The target is the bacterial ribonuclease E inhibitor RraB.

Target sequence: MTQTLNRLRKLQITDDEELKLEYFFYTNTQNKAAQLAAEMEKLHYTVKHGVSAGDKNLFIVTGWTTRMKMSDEIVRKWTNKMCETGYIFDCEFDGWETNPDQDDSE

Starting nanobody, numbered sequentially along the chain: EVQLVESGGGLVQAGGSLRLSCAASGSTFSLIRSRWYRQAPGKQRELVASIGFDGSTNYVDSVKGRFTISRDNAENTLYLQMNSLKPEDTAVYYCWDRYIGPGRQSYWGQGTQVTVSS

Here is the predicted structure of the unmutated complex.
């Protein structure tokens, strides 16, 4: 996690910048994916879920968070929350990505 | 250890077209998202287009209506069709894939140069 923020710092993204994070989960049933997707909607995140085109036994939950500050503490706390939420719904949190040049079309 | 190789770049006059390809090889996990980025001299790398696991697409405003991202899953190849090219589209174009599963989760290509002359 800190290594990803270090890469963003090399792109001159500071602690005070607010970005949306693209999150990724996977699981082995549609029902688990749908339940997690509903939880993500409660957080006001955008979300899509469904079966992977490349693996019919793999179900995906992904989307974008609301904007958050890119401080190490905030992102680490958020990551821990995503791991805990995934555990509750039996979905594996597979990490996050972001785009430094975001706009609302993402 | 996925390897991404772009091709199809080159020199083209304004108003012309190019089709970029990005072939993925090596051991792969399930692909979740593909993107094209570009970086002009002296500027930050910027997102151009993305395509998700459900086939949904997104574009930066400056290329909407001119560029089309697509993917052939059987050939494991990502495409960017670029029409009505403008000098401001001049950049190195990079493909990017995100995979789900243990180990490395995203990969970059080495880039292909697109130069649009006026």

All structures and binding outcomes here came from computational prediction, and none was measured in an experiment.

Predicted binding to the target after R98S was reduced. In CDR3 of the starting design, the first reference, Arg98 lay against target Phe24 and Glu97, formed salt bridges with Asp94 and Glu97, and hydrogen-bonded to the Asp94 backbone. The variant could not be placed reliably. Serine probably lacked both the reach and the charge for this acidic patch.

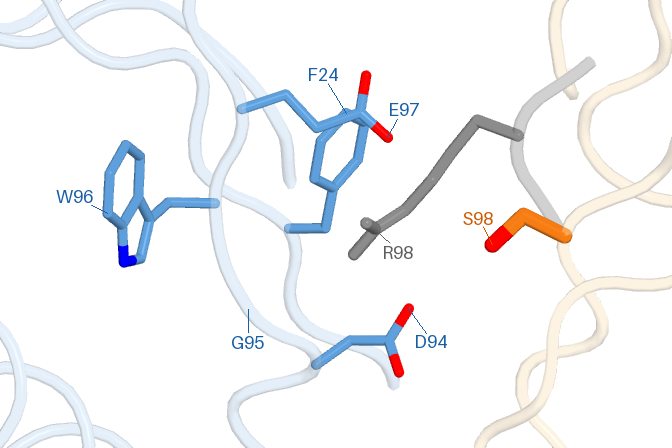
R98S near target Phe24, Asp94 and Glu97, with the old side chain in gray, the new one in orange and target residues in blue. Each close-up shows one of several predicted models, with close polar atoms joined by dashes; the discussion ignores those that don't recur across predictions.

F53N was predicted to destabilize binding. In CDR2, Phe53 had covered target Lys48, His49, Gly50, Ile60 and Thr62. With asparagine there was no dependable pose, suggesting that a small polar amide was a poor substitute for a broad nonpolar ring on these strands.

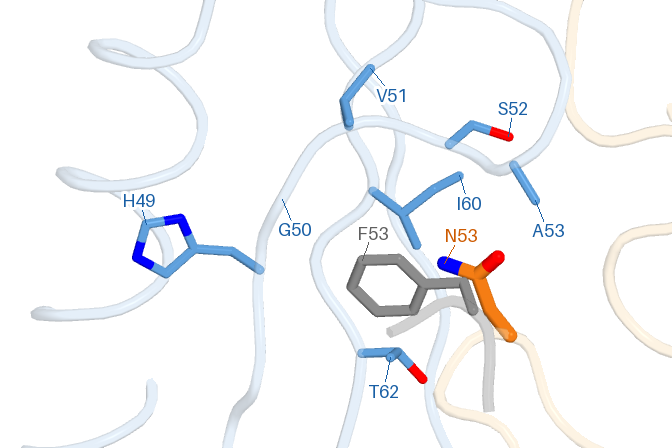
F53N beside target His49, Gly50, Ile60 and Thr62.

I32L/F53I/R98L/S106K diminished predicted binding, and its placement was uncertain. It altered binder Ile32, which had rested on target Phe24 and Ile60, along with the Phe53 ring and Arg98; Ser106 had no stable contact. Losing the arginine's salt bridges was a plausible cause, though the four mutations could not be separated.

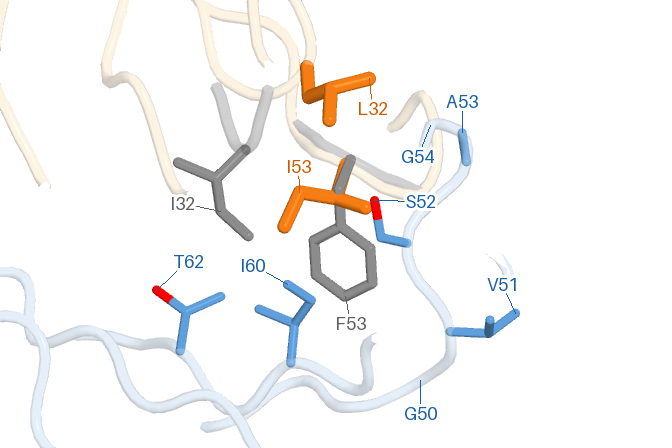
F53I and I32L laid onto the reference pose, near target Gly50, Val51, Ile60 and Thr62.

In the I32K/D54E/N58A/Y59F variant, the modelled interaction was weakened, and no clear binding mode emerged. Lysine put a charge where binder Ile32 had met nonpolar side chains, while glutamate lengthened the acid that paired with target Lys48. Either could have hurt. Binder Asn58 had only grazed the target, and Tyr59 had no consistent contact.

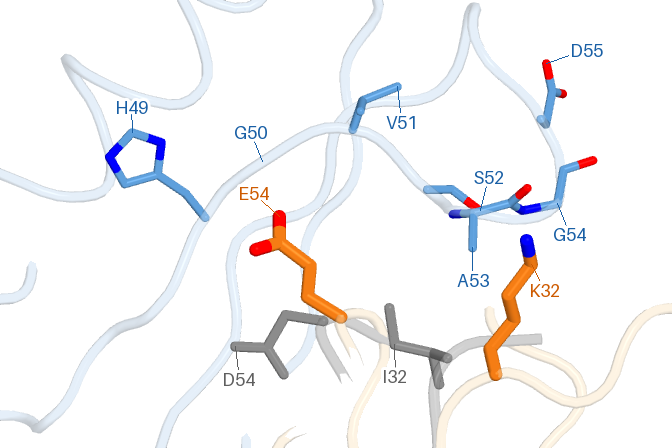
D54E and I32K superimposed on the reference pose, near target His49, Gly50, Ser52 and Ala53.

Computed binding after R98H was reduced, again without a reliable pose. Histidine is shorter than arginine and mostly uncharged at neutral pH, so it probably could not bridge target Asp94 and Glu97. The starting design remained the reference.

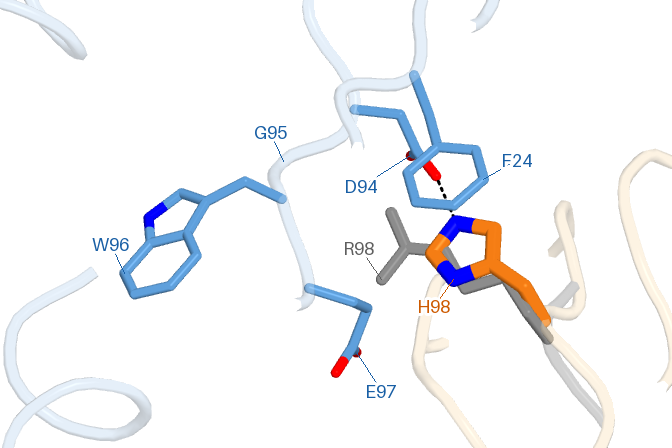
R98H beside target Phe24, Asp94 and Glu97.

R33I/G52D/F53I/Q105K was predicted to stabilize binding, and the pose shifted. In CDR1, Arg33 gave up its salt bridge with target Glu22, and Ile33 settled against Phe24, which binder Ile32 released. Binder Gly52 had made no lasting contact, whereas Asp52 formed a salt bridge with target Lys48. Ile53 kept the phenylalanine's contacts except target Gly50, and position 105 stayed unengaged. The new nonpolar contact and charge pair were plausible contributors, but neither was isolated. All four mutations were carried into the new reference.

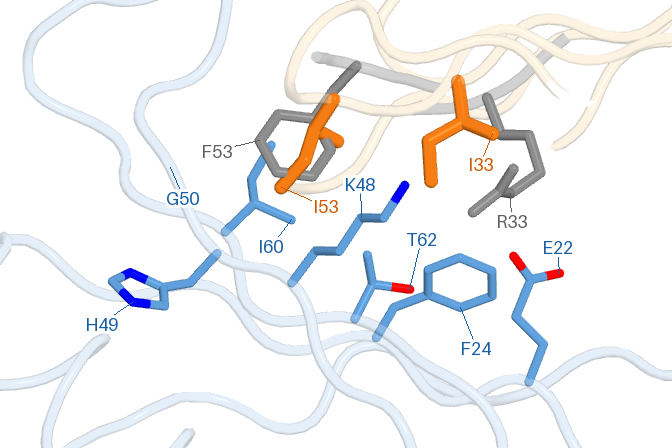
F53I and R33I among target Glu22, Phe24, Lys48, Ile60 and Thr62.

I33S/I53F/R98S/I100P greatly diminished predicted binding and left the pose unresolved. Binder Ile33, Arg98 and Ile100 had all touched target Phe24, with Ile100 also reaching Ile60 and Asp94. Two serines and a proline likely stripped away much of that cover, and R98S had already been unfavorable alone. The effect of restoring binder Phe53 could not be read against this background.

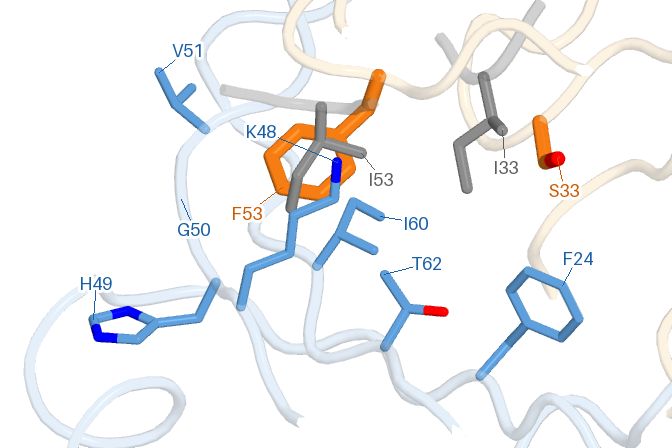
I53F and I33S near target Phe24, Lys48, His49 and Ile60.

In the R35I/G101A variant, the modelled interaction was much weaker, with no trustworthy placement. Isoleucine could not reproduce the salt bridge from binder Arg35 to target Glu22. Binder Gly101 had only brushed target Tyr26, Leu58 and Asp94, but an added methyl group might have crowded them or restricted the CDR3 backbone.

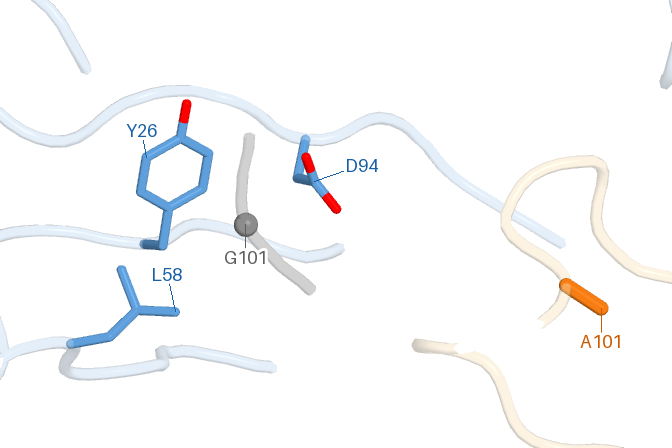
G101A laid onto the reference pose, beside target Tyr26, Leu58 and Asp94.

Predicted binding after I53F/D54S/R98S/I100P was sharply reduced, and the nanobody found no convincing position. This time binder Ile33 was kept, but Asp54 lost the charge it had paired with target Lys48. The CDR3 mutations shared with the earlier I33S-containing variant were likely liabilities, since they removed the arginine and isoleucine lying over target Phe24 and Asp94.

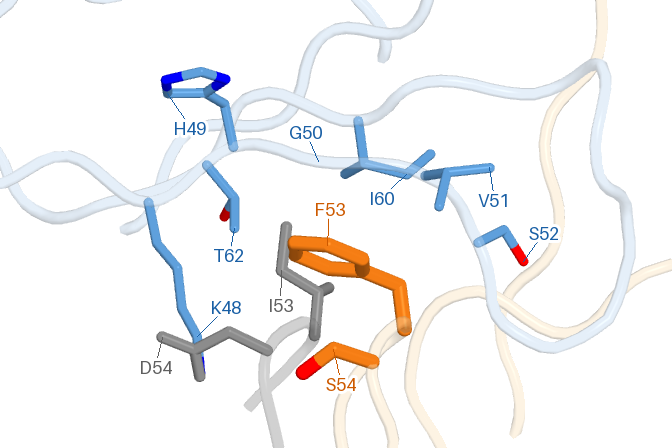
I53F and D54S near target Lys48, His49, Gly50 and Thr62.

R104E was predicted to be stabilizing for binding. In CDR3, Arg104 had leaned on target Asp94 and hydrogen-bonded to its backbone, whereas Glu104 made no persistent contact. Meanwhile, binder Arg98 gained packing against target Glu97. Removing a second arginine near Asp94 may have let Arg98 seat better, although the contacts explained the gain only in part. This variant became the reference.

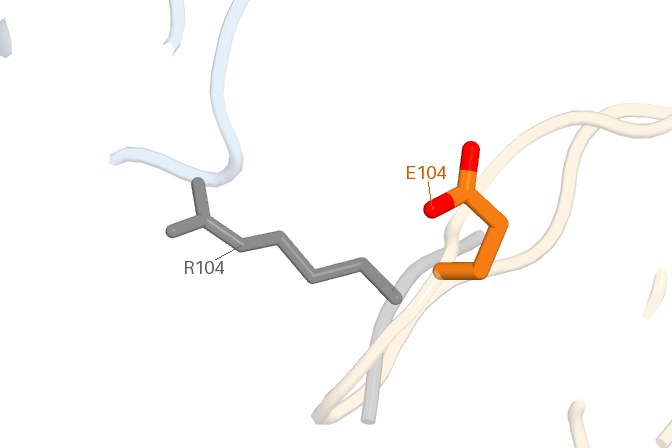
R104E with the old binder laid onto the new pose, and no target residue near enough to draw.

I33F/S56K strongly diminished computed binding, and no pose could be trusted. The phenylalanine may have been too bulky for the spot where binder Ile33 met target Phe24. Binder Ser56 had sat at the edge of target Lys48, so a lysine there could also have brought like charges together.

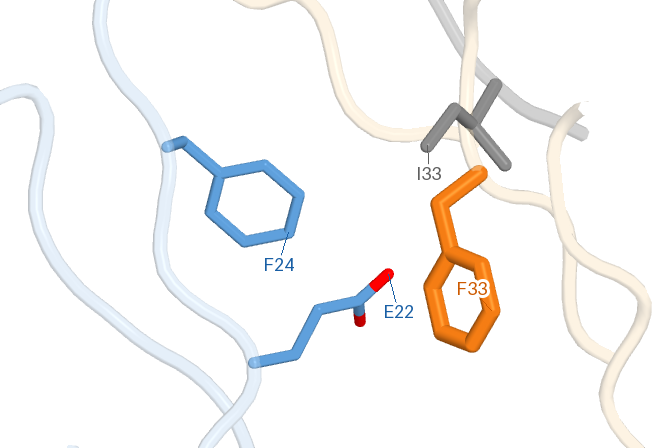
I33F beside target Glu22 and Phe24.

In the D52E/I53E/N58G/S106G variant, the predicted interaction was greatly weakened and the binding mode was undefined. Glu52 lengthened the binder acid paired with target Lys48, and Glu53 put a charge where isoleucine had covered target Ile60 and Thr62. Burying that charge was probably costly. Binder Asn58 and Ser106 had made only glancing contacts, though glycines could have loosened the loops.

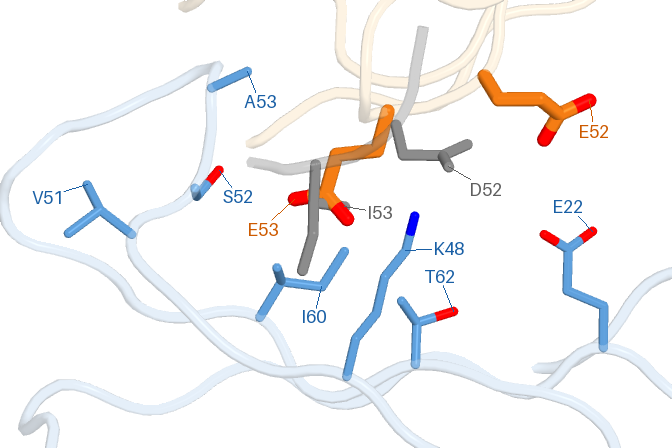
I53E and D52E near target Glu22, Lys48, Ile60 and Thr62.

Modelled binding after R98S/Y99L fell steeply, with no settled pose. Binder Tyr99 had scarcely reached target Asp94, whereas Arg98 had held both Asp94 and Glu97. The result fitted the earlier replacements of this arginine, though a contribution from Y99L could not be excluded.

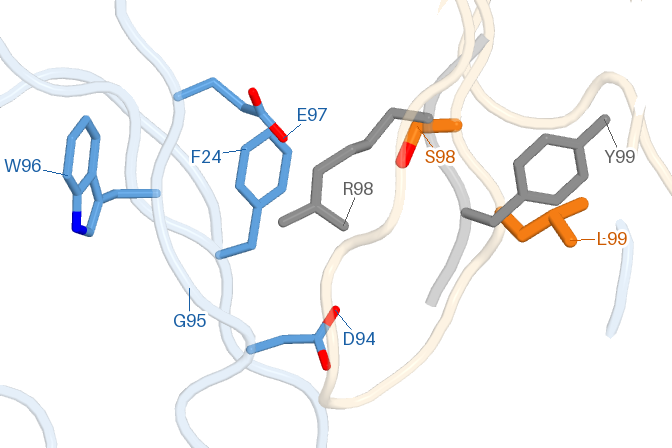
R98S and Y99L superimposed on the reference pose, near target Phe24, Asp94 and Glu97.

L31V/D52S/I53L/Y99L was predicted to destabilize binding, and the nanobody moved on the target. Binder Ser52 hydrogen-bonded to target Glu22 in place of the Lys48 salt bridge, and Leu53 retained only target Ile60. Val31 lost a faint contact, while Leu99 stayed marginal. Binder Ser30 gained a hydrogen bond to target Ser52, and Ile33 reached target Glu22 and Glu97. These gains apparently did not offset the weaker CDR2 grip and the loss of three further binder-to-target contacts: Ile32 with Ile60, Arg35 with Glu22, and Trp96 with Glu97.

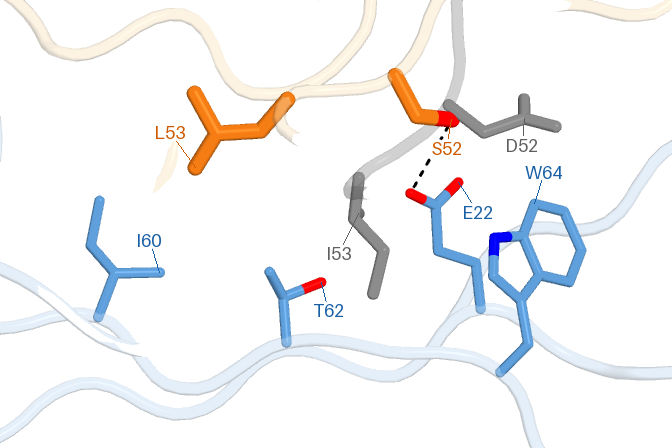
I53L and D52S near target Glu22, Ile60, Thr62 and Trp64, with the old binder laid onto the new pose.

I32W/G101L greatly diminished predicted binding. Binder Trp32 lay on target Phe24 and Ile60, just as Ile32 did in this reference. Leu101 lost the glycine's light touch on target Asp94, and binder Ile53 came away from target Lys48. These modest changes did not account for so large a drop, though the added bulk may have strained the loops.

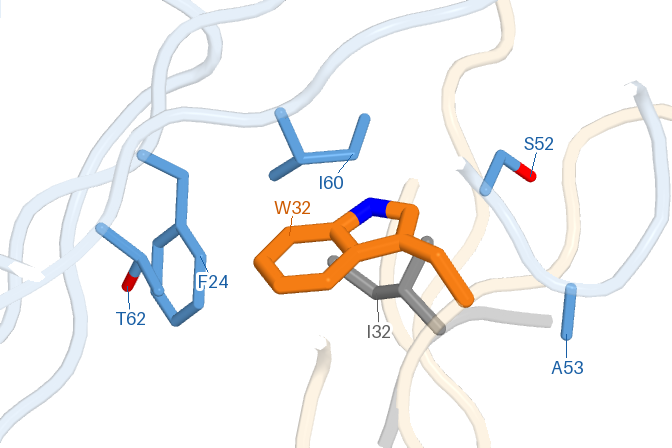
I32W among target Phe24, Ser52, Ala53, Ile60 and Thr62.

In the R98L/I100Y variant, the computed interaction was much weaker and could not be assigned a firm pose. Leucine offered nonpolar surface for target Phe24 but no charge for Asp94 or Glu97. Tyrosine may also have overfilled the space that binder Ile100 occupied among target Tyr26, Leu58, Ile60 and Asp94.

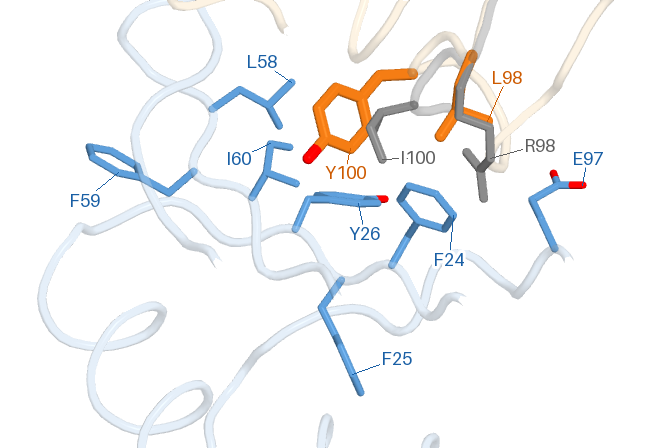
R98L and I100Y laid onto the reference pose, near target Phe24, Tyr26, Leu58, Ile60 and Glu97.

Predicted binding after L31W/R35Q was heavily reduced, and the placement was unreliable. Binder Leu31 had only skimmed target Ser52, and tryptophan added considerable bulk there. Glutamine removed the charge that binder Arg35 presented to target Glu22. Both variants lacking Arg35 thus fared badly, pointing to that salt bridge, although each carried a second mutation.

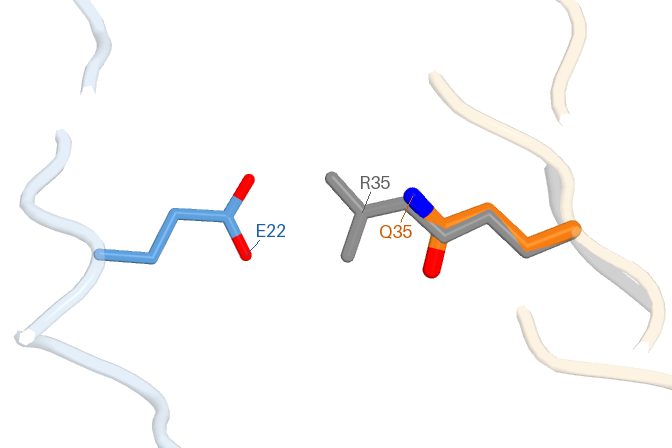
R35Q superimposed on the reference pose, beside target Glu22.

I100L/K105Q was predicted to be destabilizing for binding. Binder Leu100 kept target Tyr26, Ile60 and Asp94 but traded Leu58 for Phe24. Lys105, which in this reference formed a salt bridge with target Asp94, became a glutamine hydrogen-bonded to target Gln3. Binder Leu31 picked up target Ala53 and Gly54, but this apparently did not make up for the lost charge pair or the altered fit at position 100.

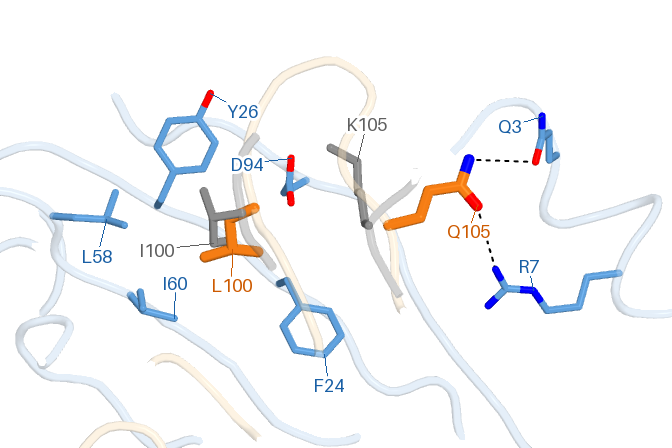
I100L and K105Q among target Gln3, Phe24, Tyr26, Leu58, Ile60 and Asp94.

I53F/N58D enhanced predicted binding. Binder Phe53 kept the isoleucine's contacts with target Lys48, His49, Ile60 and Thr62, spread onto Gly50 and Val51, and formed a backbone-to-backbone hydrogen bond with target Ala53. Binder Asp58 lost the asparagine's slight contact with Lys48, and Ile100 left target Ile60. The ring's wider coverage was the likelier explanation, though the aspartate might have helped through longer-range attraction. The earlier I53F variants had both lacked Arg98 and Ile100, which could have masked any benefit. Both mutations were kept.

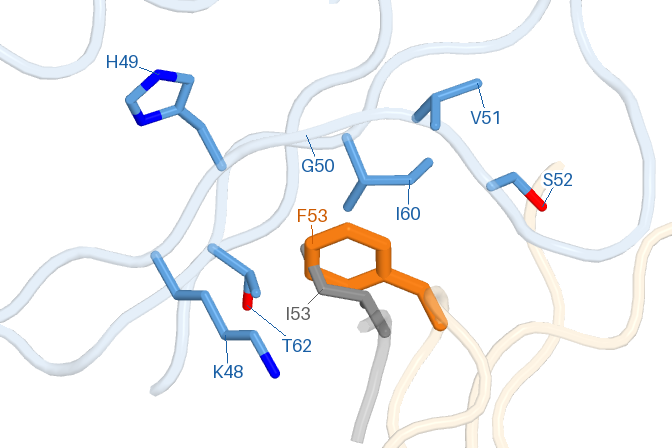
I53F over target Lys48, His49, Gly50, Val51, Ile60 and Thr62.

This variant was the best overall, with a confidently modelled interface and far better predicted binding than the start. It carried R33I/G52D/N58D/R104E/Q105K, with position 53 back to phenylalanine.

Final nanobody sequence: EVQLVESGGGLVQAGGSLRLSCAASGSTFSLIISRWYRQAPGKQRELVASIDFDGSTDYVDSVKGRFTISRDNAENTLYLQMNSLKPEDTAVYYCWDRYIGPGEKSYWGQGTQVTVSS

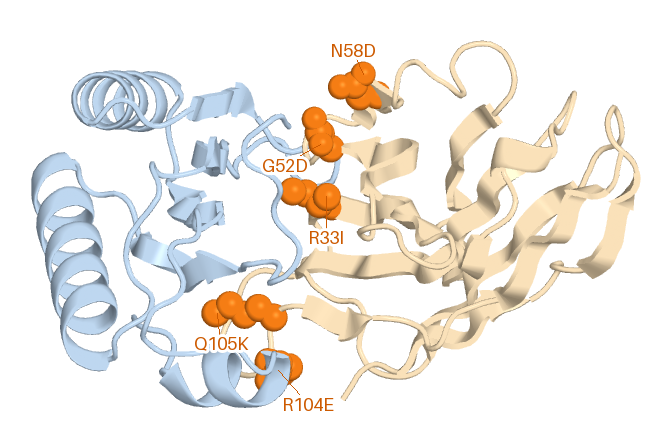
The final complex, with the target in pale blue, the binder in pale orange and side chains that differ from the start as orange spheres.

Taken together, the predictions favored nonpolar cover across the target's strands, ringed by matched charges. Binder Ile32 and Ile33 covered target Phe24, with Ile32 also on Ile60, while Ile100 met Tyr26 and Leu58. Position 53 suited a broad nonpolar side chain over target Lys48 to Val51, Ile60 and Thr62: isoleucine was tolerated, and the best design had phenylalanine.

The best-supported requirement was arginine at binder position 98, spanning target Phe24, Asp94 and Glu97, since every variant that replaced it lost predicted binding. Binder Lys105 and Trp96 added contacts with Asp94 and Glu97, respectively. The models also favored binder Arg35 opposite target Glu22, and Asp52, Asp54 and Ser56 around target Lys48. Glutamate was preferred to arginine at binder position 104, and in the final complex it paired with target Arg7. At the rim, binder Ser106 hydrogen-bonded to target Arg7 and Glu97, and framework Gln44 rested on target Asp101.

The predictions argued against removing these final charge pairs, placing polar or charged side chains at binder positions 32 and 53, introducing large rings at 32, 33 or 100, and replacing Gly101, whose backbone hydrogen-bonded to target Asp94 in the final model. Most of these cautions came from variants with several mutations, so they were less certain than the preferences for Arg98, Glu104 and phenylalanine over asparagine at position 53.